The target was a VRR-NUC domain-containing protein from Lactococcus.

Target sequence: MQLENDVEKRLINKVKALGGITFKFTSPSTKGVPDRIIIYGGQTVFVELKRPGKEPNALQRYWLKELEYQKISTAVVSTFYEVDELMADLQKRGDYLHGS

Starting binder: SWAERVTARARAQLAQFDRLIERARRLGRAGEQRVLVLEIARNRLEAGLEAYRAKVAAGQDEEARDVTVKVDNSKKDARAERLRRQ

This is the structural model for those sequences.
């Protein structure tokens, strides 16, 4: 069983294990706006932790599209699997950028 | 140092946000919602960096790797929602 707090703990632990840092924002700034940032390997990723089954709303979809058009990384994660996939992607991208 | 590398990377991203915001402002009314969204993202990154550097300066290196920051963007969020509906 995956609870939101357990998913968050997994994300934090994986970020630290890779040598990255993460910020969490606690004010109610926007509905669906990513509330966490990861910095790892020269990469900045805006991450939204959501309860399973929740999807981005219209404003958040505009955020994601806008940031992605500007080549700024975003992610929406709600499970251990999605955390692991995000961190694997960040690790691969970091290797590519530094391995040239 | 490691902290200086993190700082330099975050500052480079902040500069990129500033260029993107300036470009969006040149769109006039059509760019207003984009400006607000980019400003929210920029403000969060800036606040996170400031909190990170404060913890590093206090010798709290492990705590600096997962920082919780309070940021009030509620006015900009409401403005962005109103502009999106227009």
């Amino acid at each position: 069983m995956q609870l939101e707090n357990d998913v968050e703990k997994r994300l934090i632990n994986k970020v630290k294990a890779l040598g990255g840092i993460t910020f969490k924002f606690t004010s109610p700034s926007t509905k669906g706006v990513p509330d966490r940032i990861i910095i790892y390997g020269g990469q900045t990723v805006f991450v939204e932790l959501k309860r399973p089954g929740k999807e981005p709303n219209a404003l958040q979809r505009y955020w994601l599209k806008e940031l992605e058009y500007q080549k700024i990384s975003t992610a929406v994660v709600s499970t251990f699997y999605e955390v692991d996939e995000l961190m694997a992607d960040l690790q691969k991208r970091g290797d590519y950028l530094h391995g040239s | 140092s490691w902290a200086e590398r993190v700082t330099a990377r975050a500052r480079a991203q902040l500069a990129q946000f500033d260029r993107l915001i300036e470009r969006a402002r040149r769109l006039g009314r059509a760019g207003e919602q984009r400006v607000l969204v980019l400003e929210i993202a920029r403000n969060r990154l800036e606040a996170g960096l400031e909190a990170y550097r404060a913890k590093v300066a206090a010798g709290q290196d492990e705590e600096a790797r997962d920082v919780t920051v309070k940021v009030d963007n509620s006015k900009k969020d409401a403005r962005a929602e109103r502009l999106r509906r227009q």

All complexes described here were modeled, and every binding outcome is a prediction drawn from those models rather than a measurement.

## Round 1: D66T

D66T, in the binder's strand, was predicted to be neutral, leaving the starting design as the baseline. Asp66 had formed a salt bridge with target Arg36. Threonine lost it but stayed against target Ile12 and Thr22 and added Lys16, suggesting that the charge was dispensable.

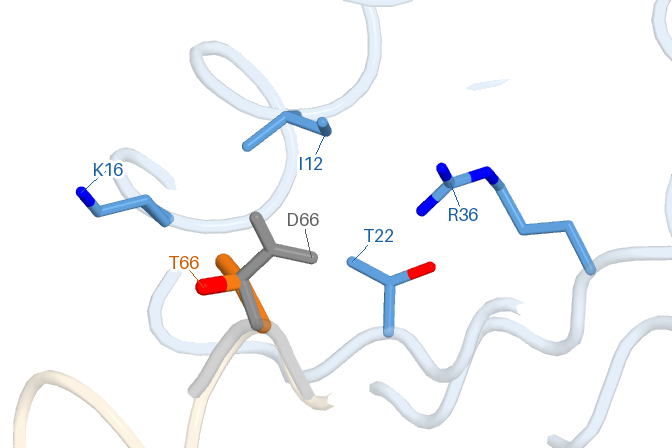
D66T, with the old side chain in gray, the new one in orange, and target Ile12, Lys16, Thr22 and Arg36 in blue. Each close-up shows one of several predicted models, with close polar atoms joined by dashes; only those that persist from model to model count as bonds in the text.

## Round 2: G48N

In helix 2, G48N came out far behind in the prediction and was dropped. Gly48 had only grazed target Phe23 and Phe25. The variant could not be placed reliably, so crowding against those rings is only a plausible explanation.

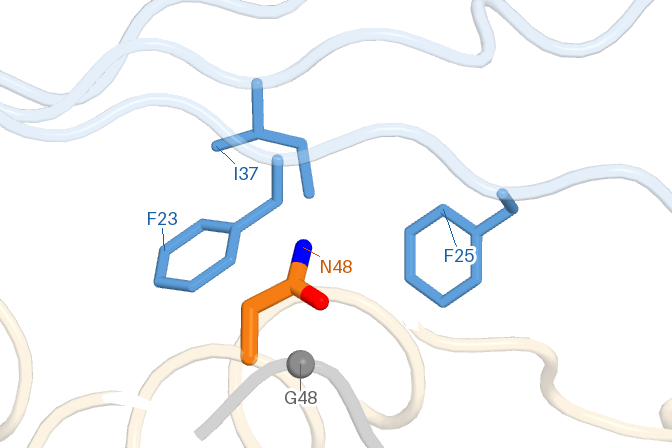
G48N beside target Phe23, Phe25 and Ile37.

## Round 3: R65W and V67E

R65W in helix 3 and V67E in the strand were jointly predicted to be deleterious and were discarded. Arg65 had hydrogen-bonded to the backbone of target Lys16. Tryptophan lost that bond and lay against target Ile21 and Phe23, while binder Glu62 lost its salt bridge to target Lys16. Glu67 preserved the backbone bonds to target Thr22 and Lys24, though glutamate generally suits strands less well than valine. Either edit could have been responsible.

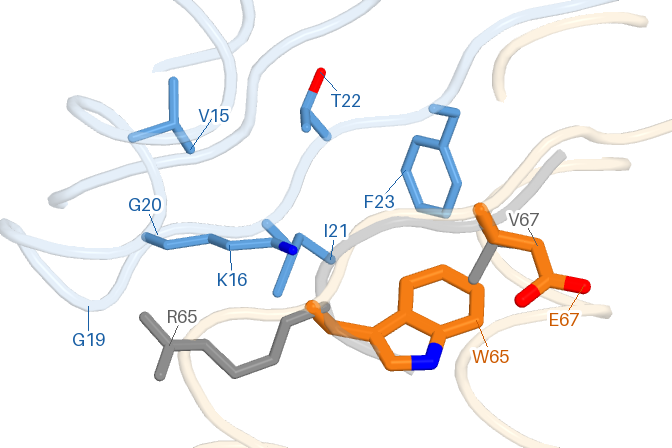
R65W and V67E with target Lys16, Gly20, Ile21, Thr22 and Phe23.

## Round 4: V6W and V71H

Pairing V6W in helix 1 with V71H in the loop after the strand put the design far behind in the prediction, and neither was kept. The valines had rested on target Ile21 and Phe25, respectively. Trp6 instead met target Tyr40, Gly41 and Gly42, while His71 made a backbone bond to target Thr26. The whole binder shifted, perhaps because one or both larger rings did not fit.

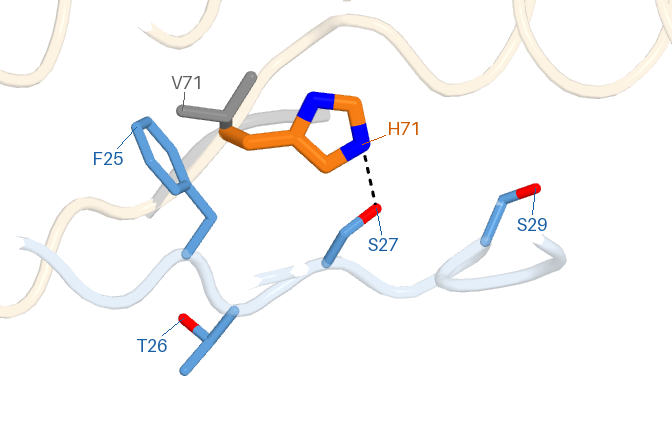
V71H near target Phe25, Thr26, Ser27 and Ser29.

## Round 5: D77A

D77A, in helix 4, was predicted to be beneficial and entered the baseline. Asp77 had skimmed target Ser29 and Thr30, and alanine brushed only Ser29. Elsewhere, binder Ile40 gained contact with target Val33. Removing a carboxylate with no charged partner may have lowered the cost of displacing water here.

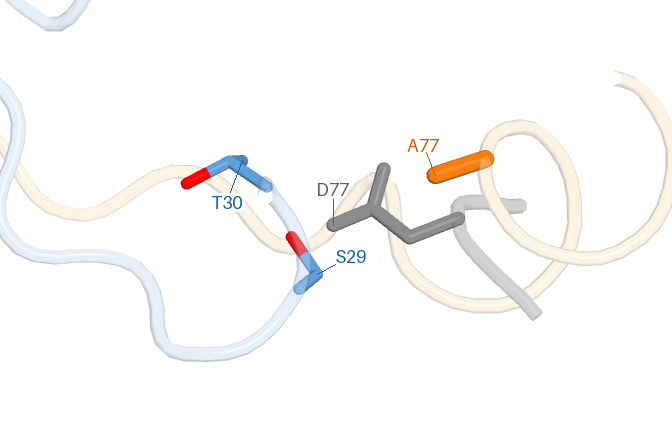
D77A next to target Ser29 and Thr30.

## Round 6: R9T

The helix 1 edit R9T came out ahead in the prediction and was carried forward. Arginine had leaned only on target Gly42, whereas threonine also met Ile39 and Gln43. Binder Leu45 additionally reached target Thr44. The short, branched side chain probably allowed a closer fit against the target's sheet.

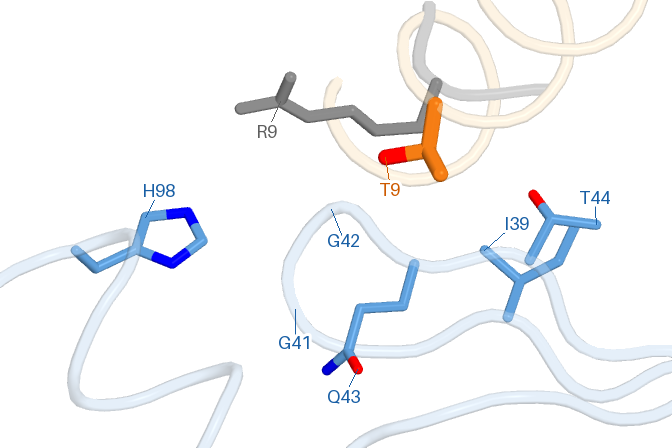
R9T with target Ile39, Gly42, Gln43 and Thr44.

## Round 7: W2R

W2R, early in helix 1, was neutral in the prediction, so the baseline stood. Tryptophan had made glancing contact with target Gly19, as arginine did with Gly19 and Ile21. Such a peripheral position apparently tolerated very different chemistries.

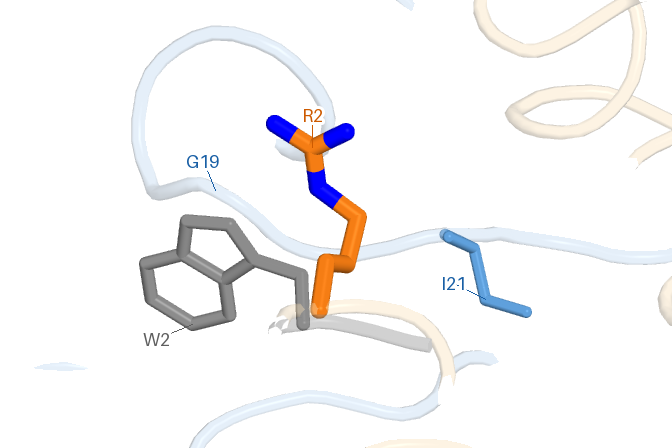
W2R near target Gly19 and Ile21.

## Round 8: D66N

D66N came out level with the baseline in the prediction and was not adopted. Asparagine held the strand's contacts with target Ile12 and Thr22 and replaced the salt bridge to Arg36 with a hydrogen bond. As with threonine, an uncharged residue seemed sufficient.

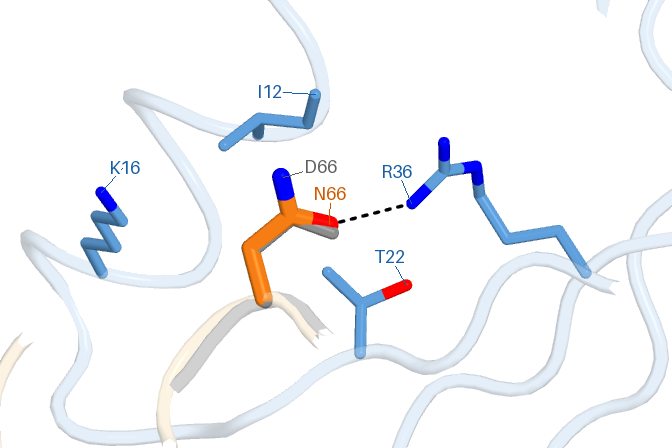
D66N among target Ile12, Lys16, Thr22 and Arg36.

## Round 9: D66E

At the same position, D66E was predicted to be neutral, and Asp66 stayed. The longer glutamate still touched target Ile12 but formed its salt bridge with target Lys16 instead of Arg36, apparently an even trade.

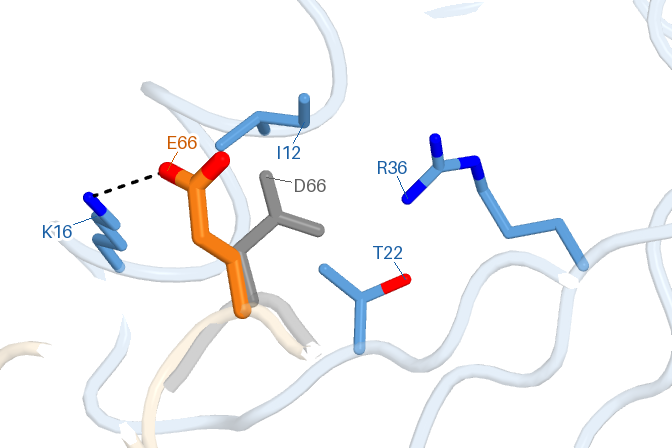
D66E among target Ile12, Lys16, Thr22 and Arg36.

## Round 10: F17I and R84L

Together, F17I in helix 1 and R84L in helix 4 made no appreciable predicted difference and were set aside. Isoleucine largely gave up the phenylalanine's contact with target Phe46 and Ile72. Leucine kept the arginine's contact with target Tyr62 and added Ala58 and Leu59. A hydrophobic gain may have offset a loss, but neither edit was tested alone.

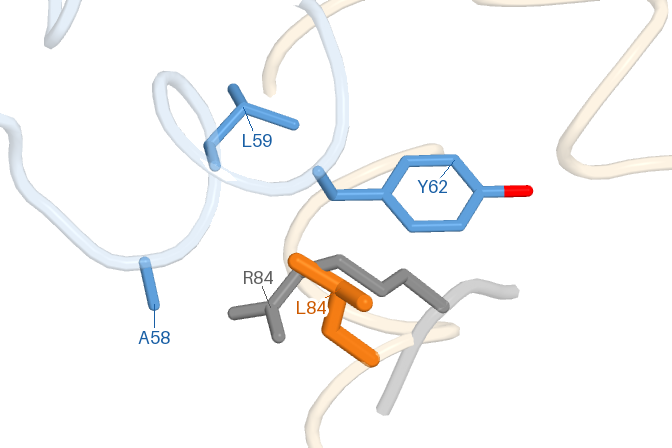
R84L beside target Ala58, Leu59 and Tyr62.

## Round 11: Q13Y and Q33K

Q13Y in helix 1 with Q33K in helix 2 fell behind in the prediction, so both glutamines remained. Tyr13 retained contact with target Thr44, added Ile72 and hydrogen-bonded to the Ser73 backbone. Lys33, however, lost the glutamine's hydrogen bond and close contact with target Tyr62. That loss may have outweighed the gains, although the tyrosine's bulk could also have carried a cost.

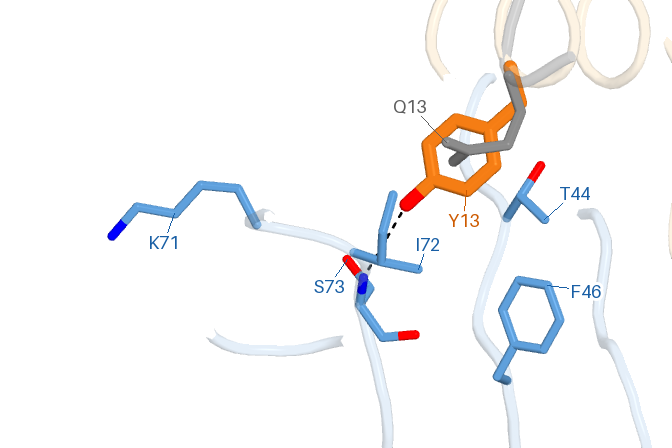
Q13Y with target Thr44, Phe46, Ile72 and Ser73.

## Round 12: K70R

The loop edit K70R was predicted to be neutral and was not retained. Lysine had brushed target Thr26 and Ser27, and arginine brushed Thr26 and Pro28. With the same charge and similarly faint contacts, little seemed to change.

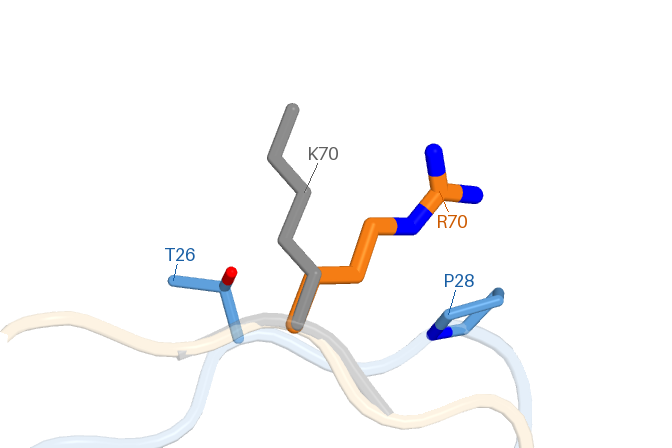
K70R near target Thr26 and Pro28.

## Round 13: F17M

F17M, in helix 1, roughly tied with the baseline in the prediction, and Phe17 stayed. Methionine maintained contact with target Ile72 but lost Phe46, suggesting that this hydrophobic patch did not require an aromatic partner.

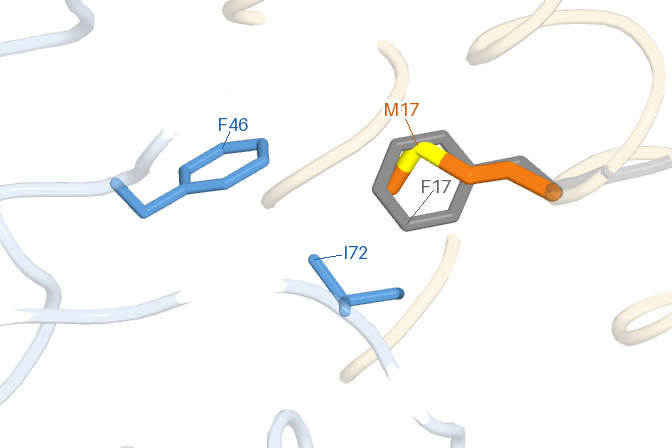
F17M beside target Phe46 and Ile72.

## Round 14: V37L

The prediction for V37L, in helix 2, was neutral, leaving the baseline unchanged. Both side chains sat against target Tyr62 and Trp63, and leucine also reached target Glu66. Valine probably already covered the useful aromatic surface.

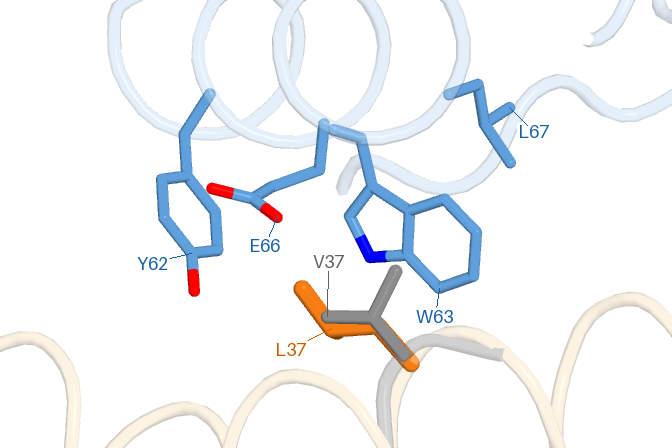
V37L with target Tyr62, Trp63, Glu66 and Leu67.

## Round 15: V69I and A80L

V69I in the strand and A80L in helix 4 were together predicted to be beneficial, and both joined the baseline. Ile69 kept the valine's backbone bonds to target Lys24 and Thr26 and its contact with Phe25, while adding Phe23. Ala80 had lacked a consistent partner, but leucine reached target Tyr62 and Trp63. Fuller coverage of these aromatic patches likely helped, though the credit could not be divided between the edits.

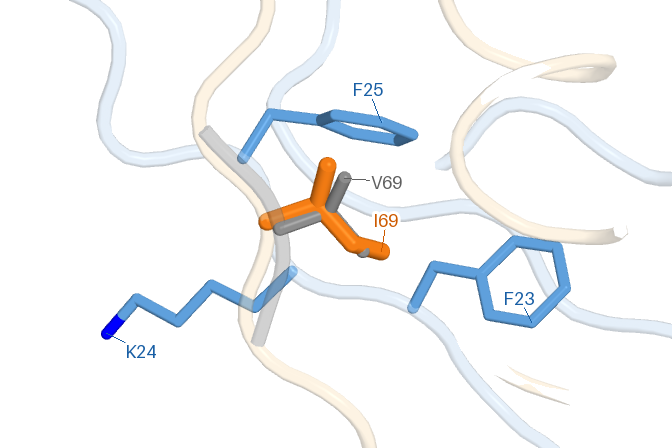
V69I alongside target Phe23, Lys24 and Phe25.

## Round 16: R44L and Y52M

R44L and Y52M, both in helix 2, came out even in the prediction and were not carried forward. Leu44 stayed on target Phe25 but lost the arginine's contact with Val33 and its hydrogen bond to the Pro34 backbone. Met52 kept the tyrosine's contact with target Ile21 but lost Phe23. The contacts did not explain why these losses were tolerated.

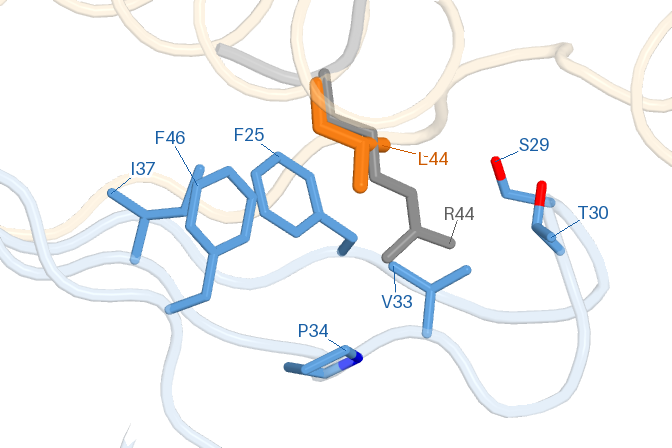
R44L with target Phe25, Val33, Pro34 and Ile37.

## The design and its interface

The best design combined D77A, R9T, V69I and A80L, and came out far ahead of the start in the prediction.

Final binder: SWAERVTATARAQLAQFDRLIERARRLGRAGEQRVLVLEIARNRLEAGLEAYRAKVAAGQDEEARDVTIKVDNSKKAARLERLRRQ

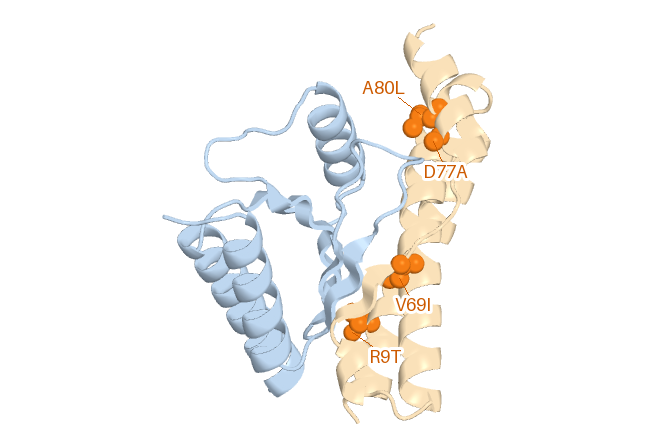
The final complex, with the target in pale blue, the binder in pale orange, and side chains that differ from the start as orange spheres.

The predictions favored a binder whose strand paired with target Thr22, Lys24 and Thr26 through the backbone of positions 67 and 69, with aliphatic side chains covering the target's aromatic patches. Binder Ile69 and Val71 lay on the target's Phe23–Phe25 patch, and binder Val37, Ile40 and Leu80 on its Tyr62–Trp63 patch. Compact, uncharged residues were preferred at binder positions 9 and 77. Position 17 accepted phenylalanine or methionine, position 66 took several polar residues, and positions 2 and 70 tolerated arginine.

The predictions argued for keeping binder Gly48, where asparagine was strongly disfavored. Less certainly, because those edits came in pairs, they also argued against large rings at binder positions 6 and 71, tryptophan at 65 with glutamate at 67, and tyrosine at 13 with lysine at 33.